A binder for this site on RimI, the ribosomal protein S18 acetylase of Enterobacterales, faced a chemically mixed surface. Two helices and their adjoining loops placed basic side chains beside hydrophobic ones and exposed backbone, and any polar group buried there would need a partner to replace its water. All structures and outcomes described here were computed, not measured in an assay.

The target sequence was: MHTLRVERLSSITDTLATDLTRLLAELSPHAPTLSVEDFQRVFASDSVHLFVAWDDGVPAGMLTLVCATLLSGKKCMIEDVIVGSEFRRRGIATALLRSALSFACIYAARYIELTSRSEREEAHALYHKFGFFERQTHVYRLTLLNKPLL

The starting design, a 94-residue helical minibinder, was: SDEEAEKEAEDALFIVLIKLLMMAKNGKEISPEDAKKYIESLKKGEKIGLEAAKNNPKALKKIEEAYKILIEAVKDGGKNAKKYLELYNELMKQ

The predicted pose of the binder on its target:
Amino acid sequence: MHTLRVERLSSITDTLATDLTRLLAELSPHAPTLSVEDFQRVFASDSVHLFVAWDDGVPAGMLTLVCATLLSGKKCMIEDVIVGSEFRRRGIATALLRSALSFACIYAARYIELTSRSEREEAHALYHKFGFFERQTHVYRLTLLNKPLL
Amino acid sequence: SDEEAEKEAEDALFIVLIKLLMMAKNGKEISPEDAKKYIESLKKGEKIGLEAAKNNPKALKKIEEAYKILIEAVKDGGKNAKKYLELYNELMKQ
Repeated sequence: MHTLRVERLSSITDTLATDLTRLLAELSPHAPTLSVEDFQRVFASDSVHLFVAWDDGVPAGMLTLVCATLLSGKKCMIEDVIVGSEFRRRGIATALLRSALSFACIYAARYIELTSRSEREEAHALYHKFGFFERQTHVYRLTLLNKPLL
Repeated sequence: SDEEAEKEAEDALFIVLIKLLMMAKNGKEISPEDAKKYIESLKKGEKIGLEAAKNNPKALKKIEEAYKILIEAVKDGGKNAKKYLELYNELMKQ
């Protein structure tokens, strides 16, 4: 029987930072290598909350929850839901989502949103099970270059 | 399996609890138009849970009872969320 628990991180070790960087690389091959200092900058934000799922003491997945208090009301956005490929179909994504929803409830968010580009039917079924619905809207992105051209 | 069906019932109970708590915290009335949209979404979530638990009658009953409470809270415009939280708590004693 695997022991599964989810933790909202408030601190980080070098070992955990390395493990989470590896998980992020599975989501995005161009993800940067993250240091303890990078995580500490995230922790300094009151708006960004990192959840890690531990499967028998191994970091098996993570979820980023962004919560904002806007003039129009409070909302949360789920970003970067990752389950390590070796840990699929063990309820990791469900556990991460439950923790994020519990936090959003304490925060008193009016709604929670996410975007999904996954073609996997399992992810969409999970979101529907939790009451997410697909919005019919357009998402526009303006790419901003972050290095000098010359 | 019976373990999978029990997990589905636990998820359904959790979903209902969170949505009832959020209704109670927000206090905003749900318009009939919004209620219709919410109920459609809730029924989709219920269907997924029922399909996953279809061979376990105890789990099926829990899922159905949990969603019934939540759907009635939405039909009631979200105004009486605390009443439906009490009904939820009674279900949990089973």

On the binder's first helix, E8 formed a salt bridge with target K129, and D11 with target R98 and K129. Binder F14 and I15 covered a patch around target L101 and F130, while binder I18, L21, M22 and K25 gathered around target C105. On the second helix, S41 hydrogen-bonded to the backbone of target G131, and I48 rested against target H128 and K129. This design was the first running best, and each mutant was made from the running best of its time.

Once M22F/K28Y was introduced, the design became a weaker binder in the prediction. F22 kept the methionine's contact with target C105 and added target A109, while Y28 removed a positive charge near target R110 but only grazed that residue. These apparently favorable changes did not explain the loss, and the mutant was set aside.

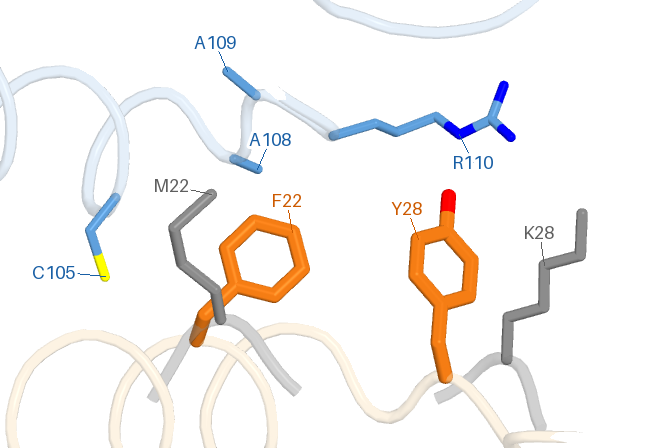
M22F/K28Y is shown near target C105, A109 and R110, with old side chains in gray, new ones in orange and target residues in blue. The close-ups each come from a single predicted structure, whose polar contacts are dashed; some don't hold up in repeat predictions, and the text doesn't count them.

With the running best as the baseline, D11T/L21M sharply lowered predicted affinity. The mutant could not be placed reliably on the target. Threonine could not have kept the salt bridges of D11, but its effect was inseparable from that of replacing L21 beside target C105.

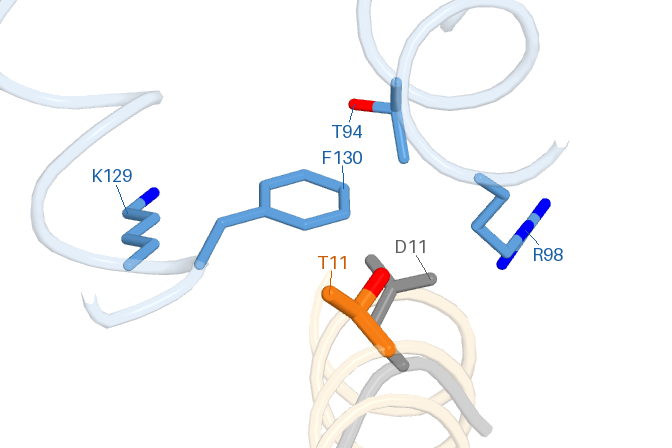
D11T is shown with target T94, R98, K129 and F130.

Carrying D11Q/F14D/G45L, the binder was expected to attach far less firmly. No dependable binding geometry emerged. Replacing the F14 ring with a carboxylate beside target L101 and F130 plausibly cost hydrophobic contact, although the lost charge of D11 or the added bulk at G45 may also have mattered.

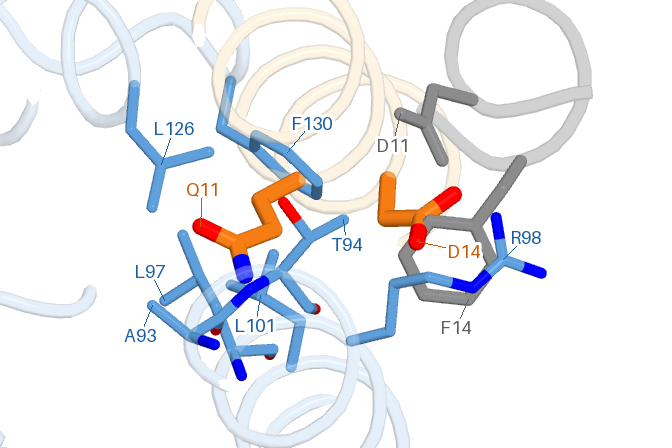
F14D and D11Q are shown near target R98, L101 and F130, with the mutant superimposed on the earlier design's pose.

Once E8A/D11N/Y67E was introduced, modelled binding became weaker. A8 lost the salt bridge to target K129, N11 exchanged two-sided charge pairing for a hydrogen bond to target R98, and E67 found no lasting partner. Binder F14 also left target F130. Depriving target K129 of both acidic partners was a possible cause.

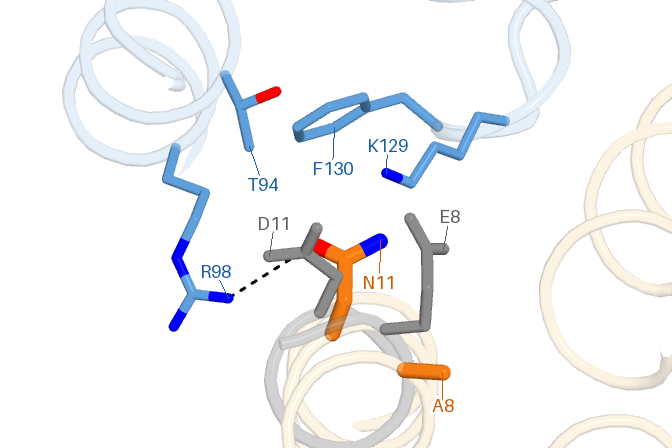
D11N and E8A are shown with target R98, K129 and F130.

Relative to the running best, K25Q/Y38Q/G49A raised predicted affinity. Q25 stayed against target C105, Q38 reached target F133 where the tyrosine had made no stable contact, and A49 brushed target K129. Binder I18 gained target L101 and S102, and binder K37 gained target F133. The broader packing may have outweighed the losses, which included the salt bridge from binder D11 to target K129. All three substitutions were carried forward.

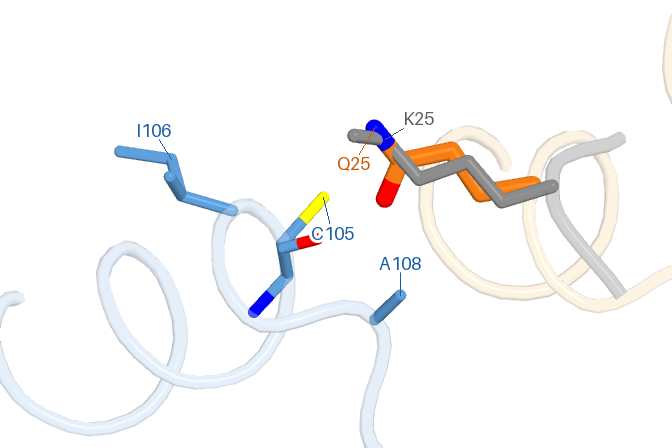
K25Q is shown beside target C105, I106 and A108.

Carrying E8K/Q25L/A49G, the binder was predicted to hold the target far less firmly. No trustworthy arrangement of the complex was found. E8K put a positive charge where an acid had paired with target K129, making repulsion a reasonable suspect, though the leucine and the restored glycine were not tested separately.

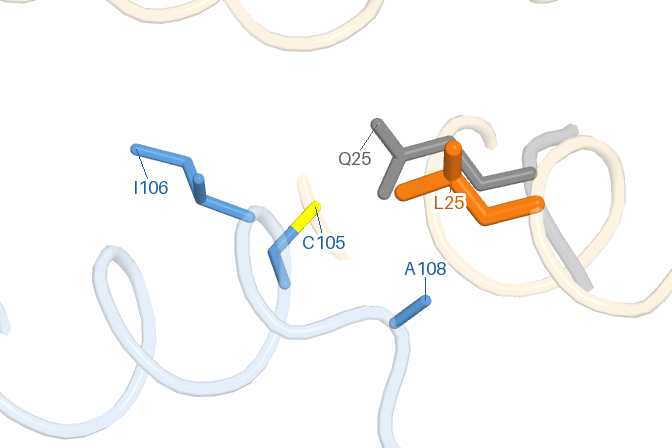
Q25L is shown beside target C105, I106 and A108.

With I18V/L21F/L42A in place, the design became a much weaker binder in the model. The shorter V18 kept target C105 but no longer reached target L101 or S102. A42 lost the leucine's contact with target G131, and F21 made no persistent contact in return. Shortening two aliphatic side chains probably left both helices less well seated.

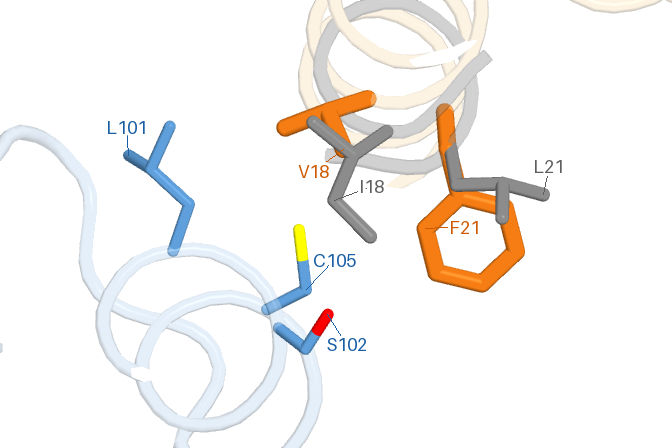
I18V and L21F are shown with target L101, S102 and C105.

Against the running best, K37A/E64K/M92A increased computed affinity. A37 lay against target F133, as the lysine had, and binder positions 64 and 92 had no stable contact with the target before or after. The contacts thus offered no explanation, and an effect within the binder's own fold remained a possibility. This mutant became the running best.

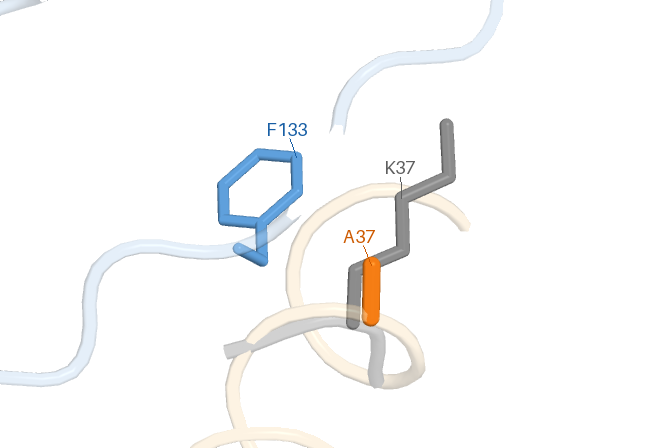
K37A is shown next to target F133.

Bearing K36D/I48D, the binder was expected to attach less firmly. I48 had nestled against target A125 and K129, whereas D48 only skimmed A125, and binder position 36 stayed out of contact. The aspartate formed no salt bridge despite the nearby lysine, which suggested that this spot was better served by nonpolar surface than by opposite charge.

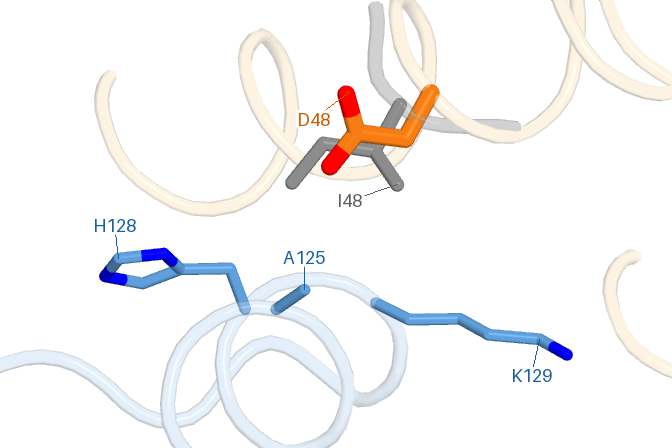
I48D is shown with target A125, H128 and K129.

Once F14Y/K44L was introduced, predicted binding became neither tighter nor weaker. Y14 lay against target R98 as phenylalanine had, and L44 took over the lysine's contact with target H128. Keeping an aromatic ring at one position and a hydrocarbon stretch at the other apparently sufficed. The running best was unchanged.

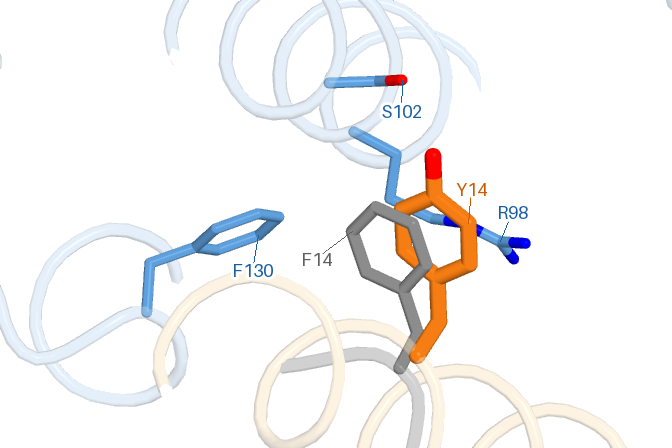
F14Y is shown with target R98, S102 and F130.

With the running best as the baseline, I18Y/G45W greatly reduced modelled affinity. Y18 still met target L101 and C105, and W45 pressed against target A125, H128 and K129, where glycine had hardly made contact. The binder shifted, however, and its A37 and Q38 came away from target F133. The larger rings may have wedged it out of position.

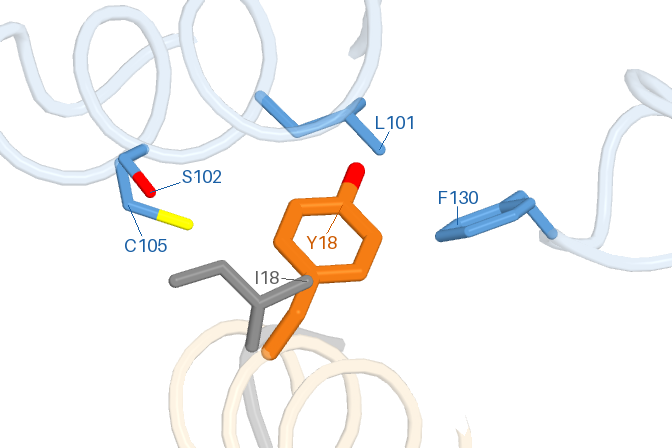
I18Y is shown among target L101, S102, C105 and F130.

Carrying D11N/K19Q, the binder was predicted to attach more firmly. N11 replaced the salt bridge to target R98 with a hydrogen bond, and Q19 bonded to the backbone of target F130, which the lysine had scarcely reached. Binder S41 gained contact with target G131, and binder K7 no longer sat near the like charge of target R98. D11N had earlier appeared in a losing mutant that also lacked E8, so its value may have depended on context, or the gain may have come from Q19. Both substitutions were kept.

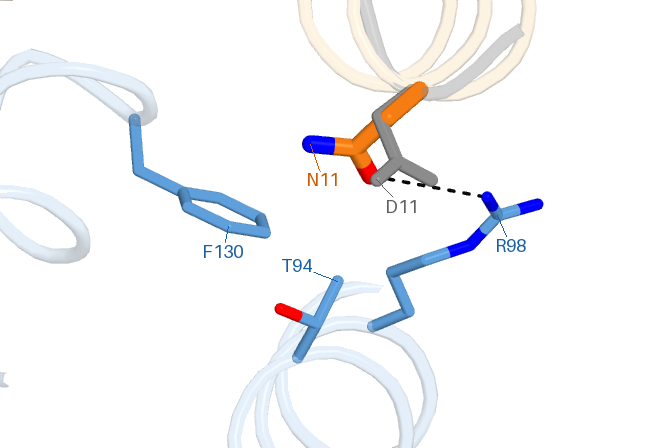
D11N is shown with target T94, R98 and F130.

After F14R/I15F was introduced, computed binding became much weaker. R14 remained against target R98 but brought a like charge with it, and the salt bridge from binder E10 to that arginine disappeared. F15 added target K129 to its contact with target F130, while binder I18 lost target C105. Repulsion between the arginines was a likely contributor.

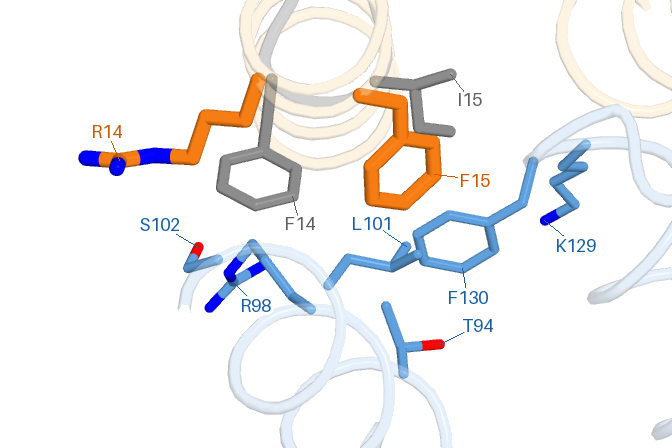
I15F and F14R are shown with target R98, L101, K129 and F130.

Compared with the running best, S41N/Y67W lowered predicted affinity. N41 bonded to the backbone of target G131 and F132 but lacked the serine's hydrogen bond to target H128. W67 lost the tyrosine's bond to the backbone of target K129, and binder D34 and A37 left target F133. One or both hydroxyl groups seemed to fit better than their replacements.

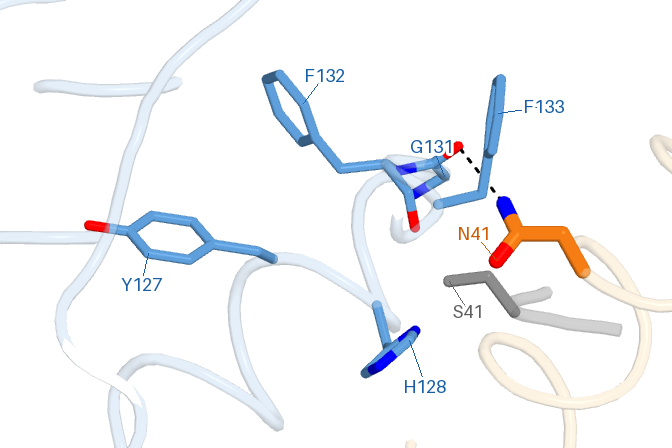
S41N is shown with target H128, G131, F132 and F133.

With N11E/I15F/Q25K, the binder was expected to hold on less firmly. E11 gave up the hydrogen bond to target R98 without forming a salt bridge. F15 again added target K129, and K25 kept the glutamine's bond to the backbone of target C105 while reaching target A108. Binder S41 lost target G131. The added packing evidently did not compensate.

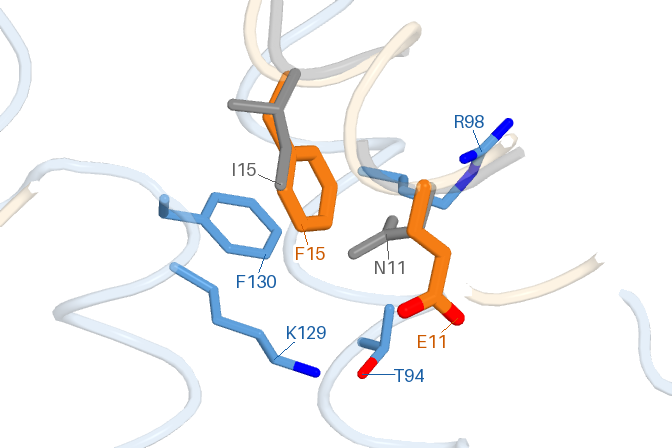
I15F and N11E are shown with target T94, R98, K129 and F130.

Once E10H/N11D/G45Y was introduced, the design became a far weaker binder in the prediction. H10 lost the salt bridge to target R98, although D11 paired with both target R98 and K129. Y45 lodged against target H128 and K129, while binder I18, S41 and I48 each lost packing. As with leucine and tryptophan, bulk at binder position 45 may have hindered close approach.

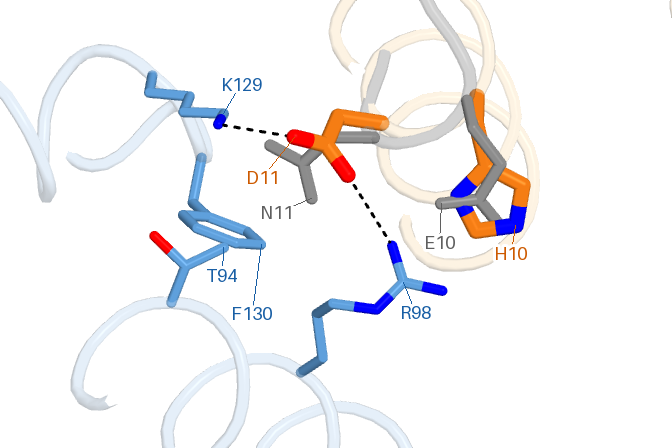
N11D and E10H are shown with target T94, R98 and K129.

Relative to the running best, N11R/Q25F/D34M steeply lowered computed affinity. R11 traded the bond to target R98 for packing and a backbone bond around target K129, at the price of approaching its positive charge. F25 could not hydrogen-bond to target C105, and M34 retained little of the aspartate's contact with target F133. Repulsion and lost polar pairing probably both contributed.

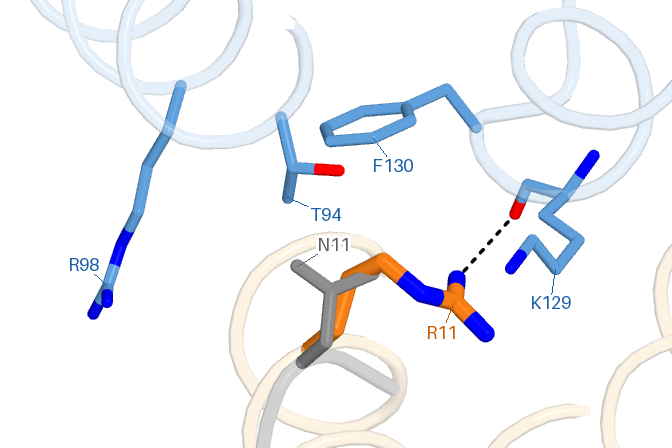
N11R is shown among target T94, R98, K129 and F130.

Carrying F14M/S41Y/L42N, the binder was predicted to attach far less firmly. It had no credible placement on the target, so only the former contacts offered clues. The substitutions removed the ring beside target R98, put a large side chain in the serine's niche between target H128 and F133, and made the contact with target G131 polar. Any of these could have been responsible.

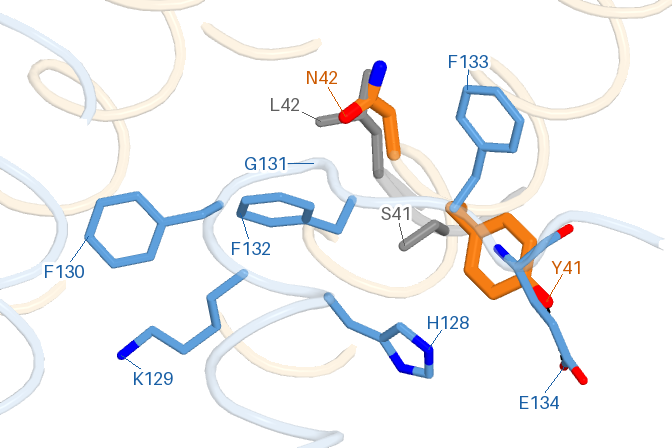
S41Y and L42N are shown with target H128, G131, F132 and F133.

The best design overall combined K25Q/Y38Q/G49A, K37A/E64K/M92A and D11N/K19Q. Its interface was modelled with confidence, and its predicted binding was far better than that of the starting design.

Its sequence was: SDEEAEKEAENALFIVLIQLLMMAQNGKEISPEDAKAQIESLKKGEKIALEAAKNNPKALKKIKEAYKILIEAVKDGGKNAKKYLELYNELAKQ

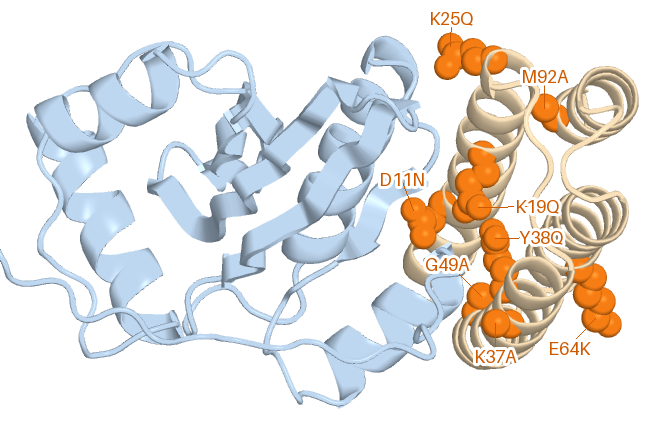
The final complex is shown with the target in pale blue, the binder in pale orange and side chains that differ from the start as orange spheres.

Although no substitution was tested alone, the predictions favored closely fitted packing bordered by hydrogen bonds. On the binder's first helix, that meant phenylalanine or tyrosine at 14 against target R98, isoleucines at 15 and 18 against target F130, L101 and C105, and methionine at 22. Binder E8 and E10 supplied acidic partners for target K129 and R98. Neutral amides suited binder positions 11, 19, 25 and 26, bonding respectively to target R98 and the backbones of target F130, C105 and A109.

On the second helix, the predictions favored a small hydroxyl at 41, glycine at 45 and aliphatic side chains at 42 and 48, with binder D34, A37 and Q38 around target F133. Binder Y67 added a bond from the third helix to the backbone of target K129. They weighed against positive charge at binder positions 8, 11 and 14, bulky rings at 15, 18, 41 and 45, hydrophobic replacements at 25, and shortened or polar side chains at the aliphatic contacts. Extra contacts or salt bridges did not reliably improve predicted binding when the existing fit was disturbed.